Interviewer: This site on NirD, the small subunit of Aeromonas nitrite reductase, mixes hydrophobic side chains and exposed strand backbone with positively charged arginines. How does a nanobody cover the greasy parts while satisfying the polar groups?

The target sequence is: MKDDKDGTQLCGQWHRVCELAALPEQAGRSAWLEGRVLALFRLGEHVYALDGVDPLAGVAVLGRGLVGDAGGEPVVASPLYKQRYALMDGRCLDDPALSVACWPVRLEGSEVWVQLG

The starting nanobody is: QVQLVESGGGLVQAGGSLRLSCAASGFIFNIGMVNWFRRAPGKEREFVAAITWSDGSAFYTDSVQGRFTISRDHAKNTVSLQMNSLRPEDTAVYYCAAEVPEGTLFYDYWGQGTRVTVSA

Here is the predicted structure of the unmutated complex.
Amino acid sequence: MKDDKDGTQLCGQWHRVCELAALPEQAGRSAWLEGRVLALFRLGEHVYALDGVDPLAGVAVLGRGLVGDAGGEPVVASPLYKQRYALMDGRCLDDPALSVACWPVRLEGSEVWVQLG
Amino acid sequence: QVQLVESGGGLVQAGGSLRLSCAASGFIFNIGMVNWFRRAPGKEREFVAAITWSDGSAFYTDSVQGRFTISRDHAKNTVSLQMNSLRPEDTAVYYCAAEVPEGTLFYDYWGQGTRVTVSA
Repeated sequence: MKDDKDGTQLCGQWHRVCELAALPEQAGRSAWLEGRVLALFRLGEHVYALDGVDPLAGVAVLGRGLVGDAGGEPVVASPLYKQRYALMDGRCLDDPALSVACWPVRLEGSEVWVQLG
Repeated sequence: QVQLVESGGGLVQAGGSLRLSCAASGFIFNIGMVNWFRRAPGKEREFVAAITWSDGSAFYTDSVQGRFTISRDHAKNTVSLQMNSLRPEDTAVYYCAAEVPEGTLFYDYWGQGTRVTVSA
């Protein structure tokens, strides 16, 4: 919970994004939520949410990235520069100076919810 | 229905130029990215260029930087790729792809492709 900021109440706020069925299996899809582009990735019954912006290019393309596996860890490769970002925490496997924001996800029945904050 | 149609491909000698066009019907480009990809014979499809429709920011793969220019035309609802100083390795089918918002999500649409052949 983050209540020491200038009137912000972003921490802990959950937003409904979509039905789970609207996300392609083993792939990503971009979403527009509360003024930002997110990249959502569905792997079975797990959904991951990253910032949609590729930090190297400054462009919202990560939702179009290729989902893969690196040593048992799910990753997405940027479609522009092929850097791989871990879906669980957003760190770049190929450049420790790069990372993307990672947002908590919850499934409520068939609905995908993301916590922004 | 959403449809993307590429045009402008053809046969050209090395060093020449071509201008590709991608026209949209069934929607008007608005806030997503519009991309050009290409697939050379026997190879996987690769990124070539992208433009953010809203502000015109453009991005290019290294091998085409300085030779290709992506641009948008709001009035015609089109995106173009000007290809200069063409090389035989630019030979490929070029595809237009766009992100189309439908509710909270963006969906990808692809054109059928236009063939570019660059002879030595």

Designer: All structures and outcomes here are computed, so the verdicts reflect predicted interface scores rather than measured affinities. Numbering is sequential along each chain, without an antibody scheme. Initially, the binder's CDR3 runs along target S30 to W32 and reaches target R64, while binder M33, F47 and F59 meet the target's loops. Each mutant is made from and compared with the template, the best design so far.

Interviewer: What does P101L do in CDR3?

Designer: It is predicted to strengthen binding. Proline has no steady target contact, whereas leucine rests against target W32, plausibly covering part of its ring. Binder E99 also gains a salt bridge to target R64. This mutant becomes the template.

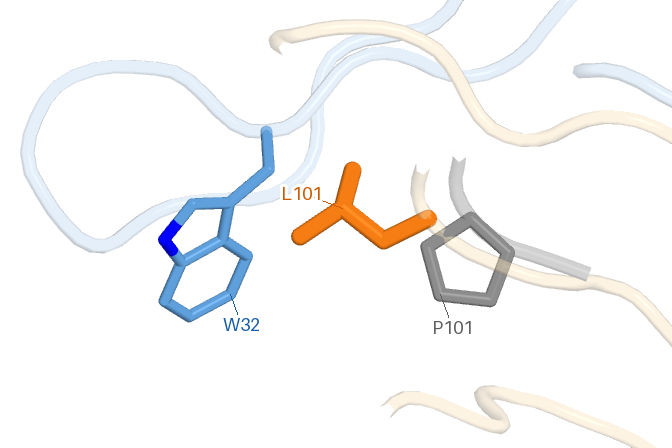
P101L beside target W32, with the old side chain gray, the new one orange and the target blue. Here and below, any dashes link polar atoms that lie close in one sampled model; some don't hold up in repeat predictions, and the text doesn't count them.

Interviewer: And I28T in CDR1 with T104K in CDR3?

Designer: Predicted affinity increases, and both edits carry forward. Position 104 keeps its backbone hydrogen bond with target W32, but lysine bonds to the backbone of target R16 instead of V17 and lies against V17 and L33. Its longer reach may explain the gain, since position 28 makes no steady contact either way, but neither edit is isolated.

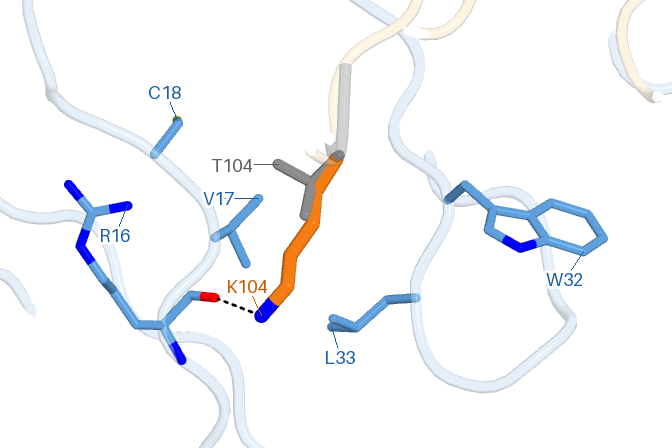
T104K with target R16, V17, W32 and L33.

Interviewer: What about M33F in CDR1 with F59I in CDR2?

Designer: That mutant is inferior by the score. Binder F33 adds target A60 to methionine's contacts with V59 and V61, while binder I59 keeps target V59 and L80 but loses A57 and Y81. Isoleucine may cover these loops less well than a ring, though either edit could be responsible.

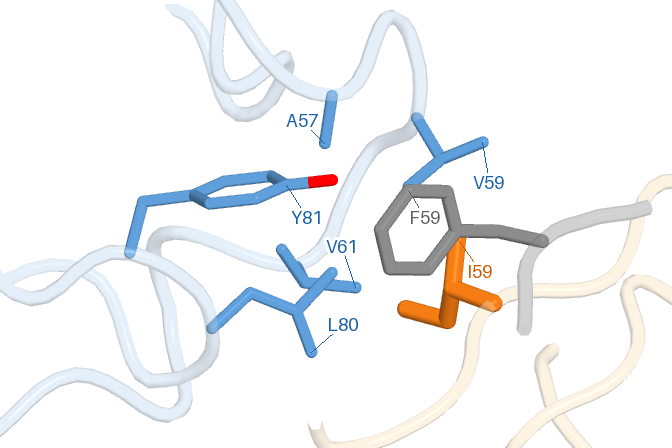
F59I with target A57, V59, L80 and Y81.

Interviewer: How do F29E and M33R fare together in CDR1?

Designer: The mutant is expected to be a stronger binder and becomes the template. Position 29 has no steady contact before or after. Binder R33 trades hydrophobic contact with target V59 and V61 for a hydrogen bond to the A60 backbone. That bond may outweigh sitting near the like charge of target R64, but the credit belongs to the pair of edits.

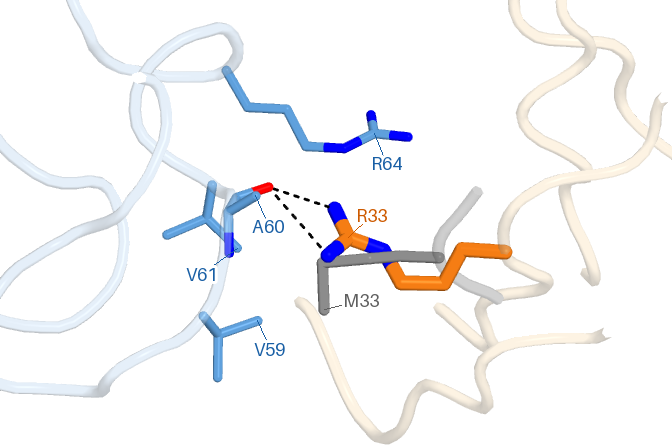
M33R with target V59, A60, V61 and R64.

Interviewer: Does Y107F in CDR3 change anything?

Designer: Predicted affinity is essentially unchanged, so the template keeps tyrosine. Either ring leans on target R29, suggesting that the hydroxyl contributes little.

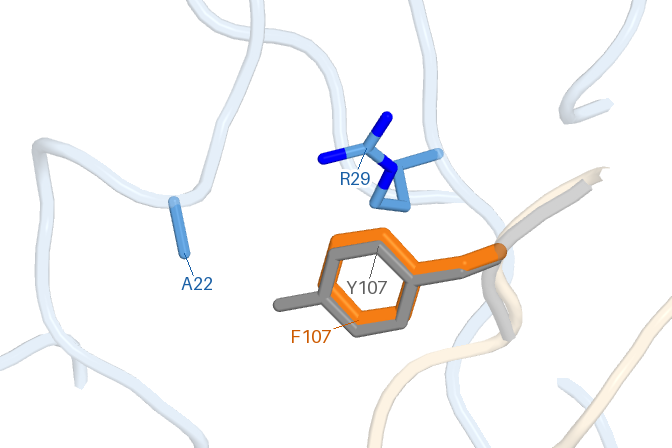
Y107F with target A22 and R29.

Interviewer: What happens with N35W in CDR1 and L105H in CDR3?

Designer: The mutant is far less likely to bind, by the model. In the template, N35 grazes target R64, and L105 nestles among target C18, A22, L23, R29 and A31. The mutant cannot be placed reliably, so its contacts are unknown. Polar histidine may suit that largely hydrophobic pocket poorly, or tryptophan may crowd its surroundings.

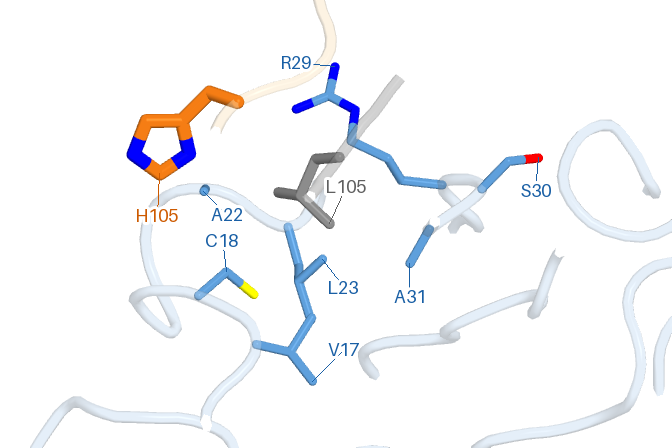
L105H laid onto the template's pose, with target C18, A22, L23, R29 and A31.

Interviewer: And N35T with E99N in CDR3?

Designer: Predicted affinity decreases sharply. Binder T35 gains a hydrogen bond to target R64, but binder N99 only brushes that arginine, where glutamate lies against it and forms a salt bridge. A neutral hydrogen bond may be a poor substitute for the charge pair.

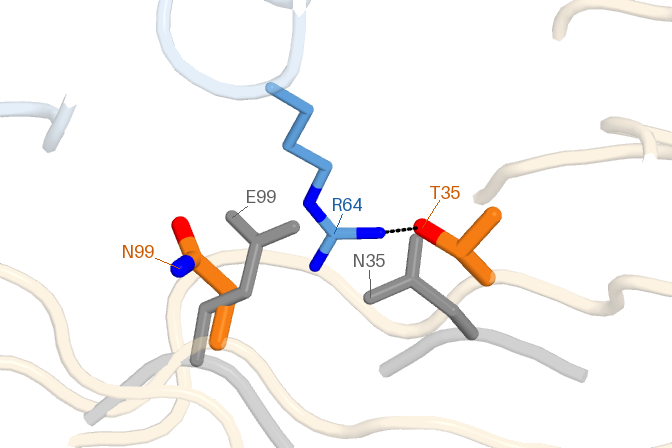
E99N and N35T with target R64.

Interviewer: What does F106L do alone in CDR3?

Designer: It is predicted to weaken binding. Leucine retains the backbone hydrogen bond and packing with target S30 but loses the ring's contacts with A31 and W32. Being hydrophobic seems insufficient without a broad face to cover the strand.

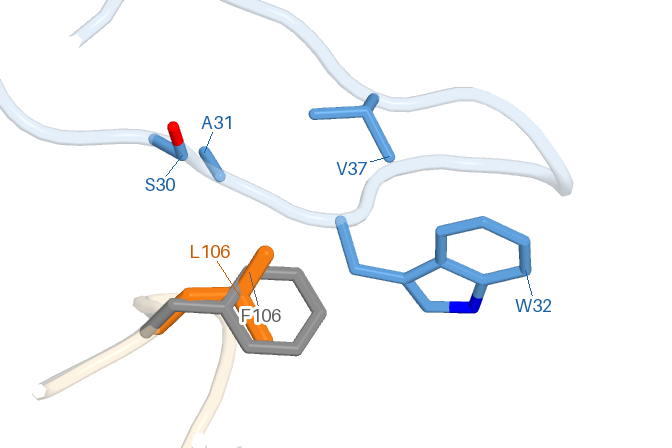
F106L with target S30, A31 and W32.

Interviewer: How about F106Q with D108Q, also in CDR3?

Designer: The result is far inferior by the score. Binder Q106 holds on to target S30 and hydrogen bonds to W32, but loses the packing against A31 and W32. Binder Q108 touches target R64 without aspartate's salt bridge, and binder E99 loses its packing there. Both the missing ring and the missing charge probably matter.

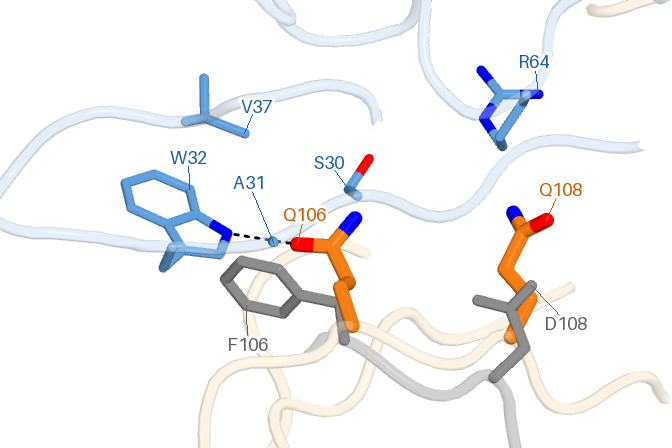
F106Q and D108Q with target S30, A31, W32 and R64.

Interviewer: What comes of R33T with Y107R?

Designer: This is expected to be a weaker binder. Threonine loses the bond to the target's A60 backbone, and arginine scarcely reaches target R29, where tyrosine rests. Binder E99 loses its salt bridge and binder L105 loses target A22. New hydrogen bonds, from binder D62 to target Y81 and binder E99 to target S30, apparently do not compensate.

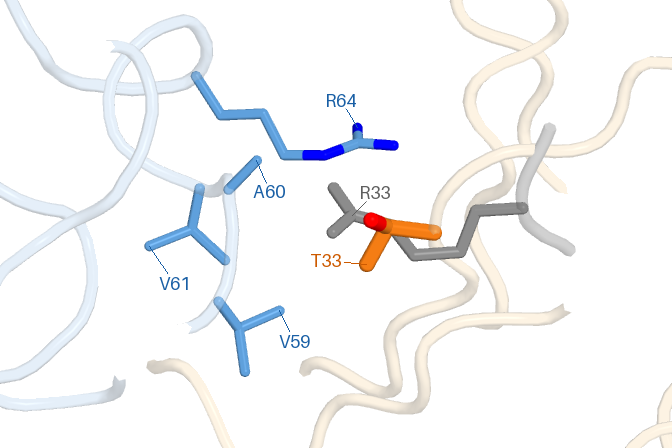
R33T with target V59, A60, V61 and R64.

Interviewer: And R33L with K104T?

Designer: Predicted affinity decreases. Leucine touches target V61 in place of arginine's bond to A60. Threonine keeps the backbone pairing with target W32 and bonds to V17, but gives up R16 and L33. The long, basic side chains may reach the target backbone more favorably, though their effects cannot be separated.

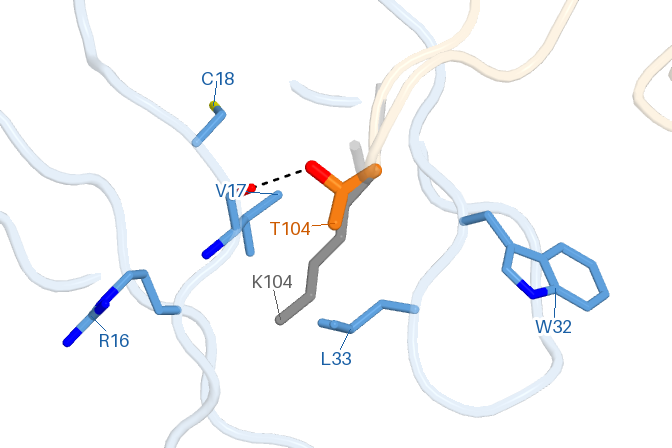
K104T with target R16, V17, W32 and L33.

Interviewer: What about N35M with L105E?

Designer: By the model, binding becomes much less likely. No dependable arrangement emerges to compare with leucine's pocket contacts or asparagine's light touch on target R64. Burying a carboxylate near target L23 and A31 would plausibly be costly, although methionine may contribute too.

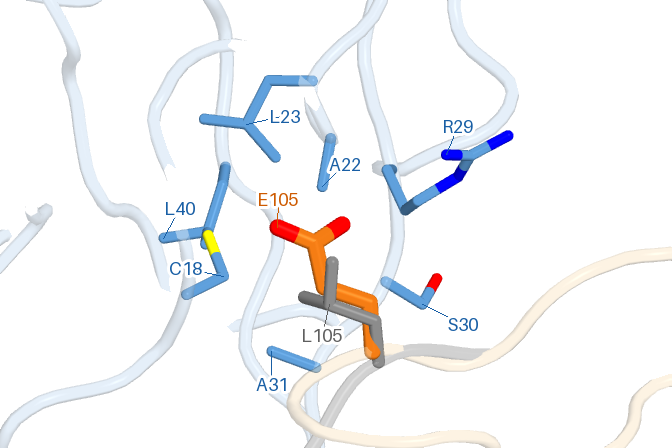
L105E laid onto the template's pose, with target C18, A22, L23, R29 and A31.

Interviewer: How does L105F do by itself?

Designer: It is predicted to weaken binding greatly. The ring keeps most of leucine's neighbors, loses target A22 and adds V17 and L40, while binder R33 picks up target V59. These contacts do not explain so large a drop, but the pocket may fit a branched side chain better than a bulky ring.

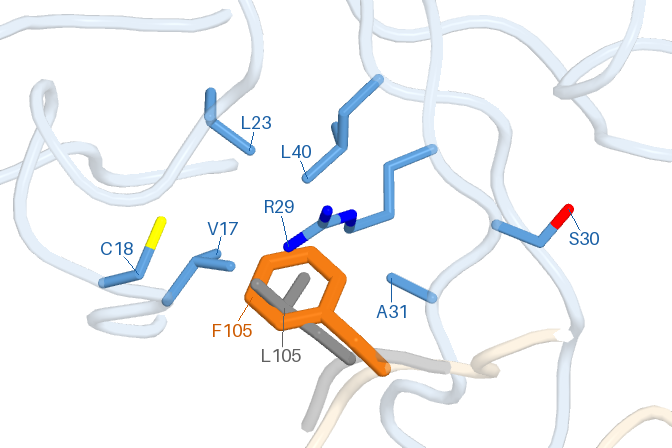
L105F with target V17, C18, L23, R29, A31 and L40.

Interviewer: And if F59M accompanies L105F?

Designer: That mutant is also far inferior by the score, and its placement is too uncertain to assign contacts. The template's F59 covers target A57, V59 and L80, but the effect of replacing it is unclear, since L105F alone brings a large penalty.

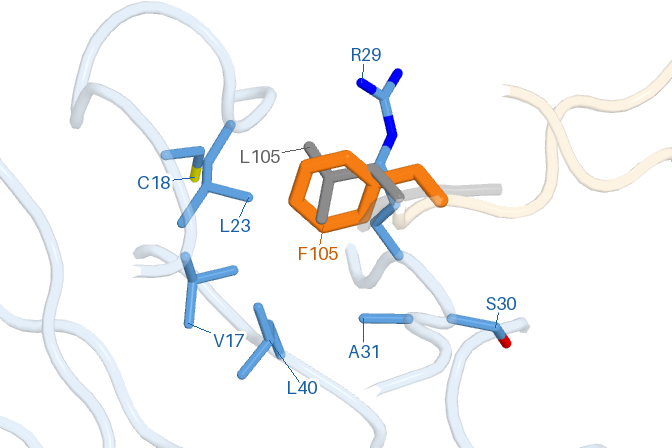
L105F with target C18, L23, R29, A31 and L40.

Interviewer: What follows from N35Y with F106S?

Designer: A much weaker binder is expected. Tyrosine makes fuller contact with target R64 than asparagine does, but binder E99 loses its packing there and binder R33 no longer sits close to it. Serine keeps only the interactions with target S30, so uncovering A31 and W32 is a likely contributor.

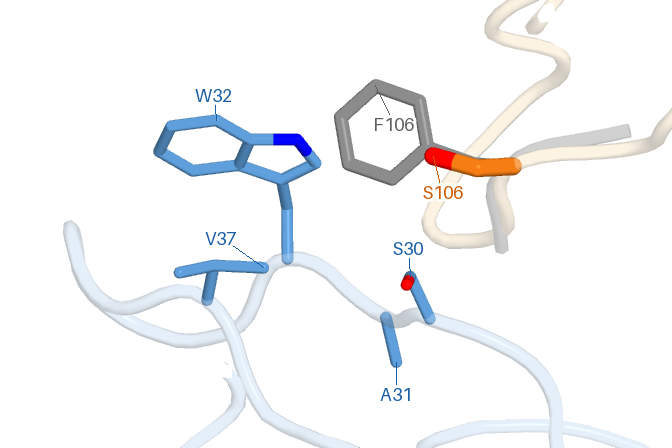
F106S with target S30, A31 and W32.

Interviewer: How about F106H with D108E?

Designer: Predicted affinity decreases steeply. Histidine retains target S30 and W32 but loses A31, and binder F59 loses target A57. Glutamate preserves the salt bridge to target R64 and adds packing, so the smaller, more polar ring is the likelier cause, though it is not isolated.

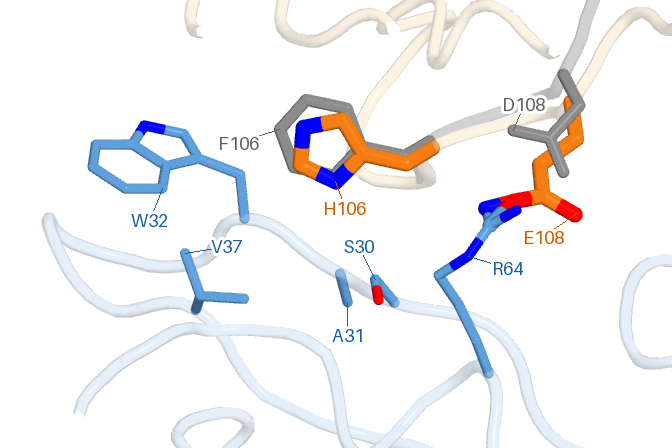
F106H and D108E with target S30, A31, W32 and R64.

Interviewer: And Y107R with D108E?

Designer: The mutant is less likely to bind, by the model. Glutamate again keeps the salt bridge to target R64, while arginine replaces tyrosine's packing against target R29 with a nearby positive charge. Losing the ring, perhaps with added repulsion, could account for it.

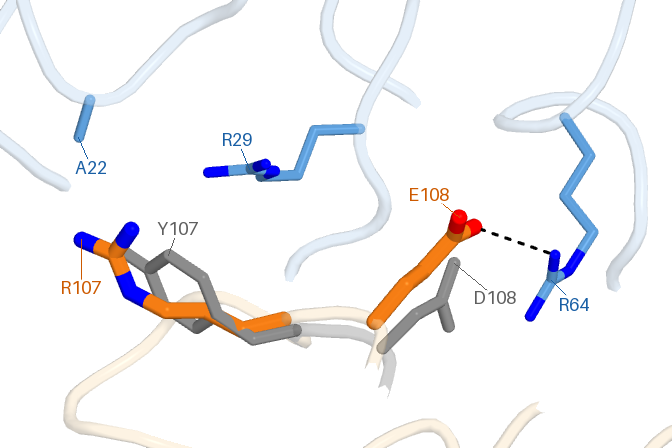
Y107R and D108E with target A22, R29 and R64.

Interviewer: What does F106N do alone?

Designer: It is predicted to weaken binding severely. The backbone bond and packing with target S30 survive, but contacts with A31 and W32 disappear, and binder L101 also loses target W32. This suggests that phenylalanine both covers the strand and supports the packing beside it.

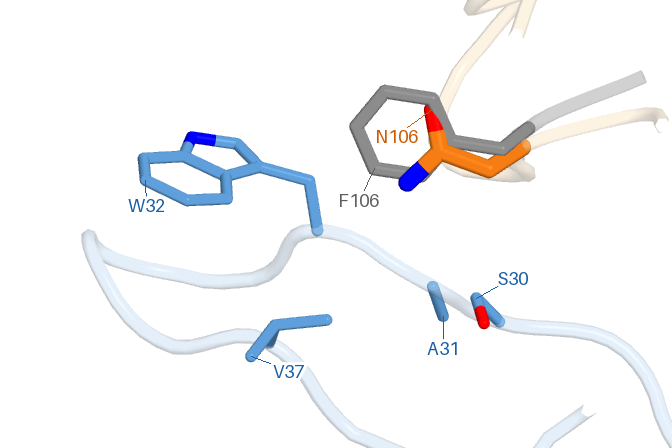
F106N with target S30, A31 and W32.

Interviewer: Which design comes out best overall?

Designer: The template carrying I28T, F29E, M33R, P101L and T104K. It is far superior to the start by the score, and its interface is predicted with confidence.

Its sequence is: QVQLVESGGGLVQAGGSLRLSCAASGFTENIGRVNWFRRAPGKEREFVAAITWSDGSAFYTDSVQGRFTISRDHAKNTVSLQMNSLRPEDTAVYYCAAEVLEGKLFYDYWGQGTRVTVSA

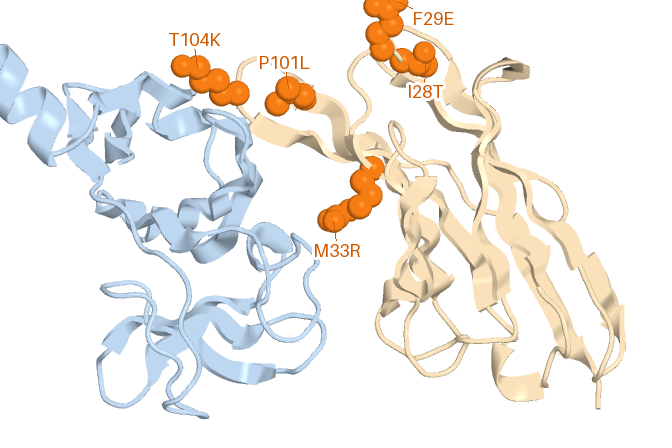
The whole final complex, with the target pale blue, the binder pale orange and side chains that differ from the start as orange spheres.

Interviewer: So what does this target want from a binder?

Designer: The predictions favor a CDR3 whose backbone pairs with target S30 and W32, with closely fitting side chains around it. Single edits give the clearest evidence: leucine at binder 105 for the pocket, phenylalanine at 106 across the strand, and leucine at 101 against target W32. At binder 107, either tyrosine or phenylalanine suits target R29.

Paired edits suggest keeping binder E99 and D108 acidic for target R64, with binder K104 and R33 reaching the target backbone and F59 covering the hydrophobic loops. Framework F47 also meets target L80, though no edit tests it.

The predictions disfavor a bulkier ring at binder 105 and smaller or polar residues at 106. Less certainly, they argue against polar residues at 105, arginine at 107, neutralizing either acid, or replacing N35. Throughout, they appear to reward matching shape and charge more than simply adding contacts.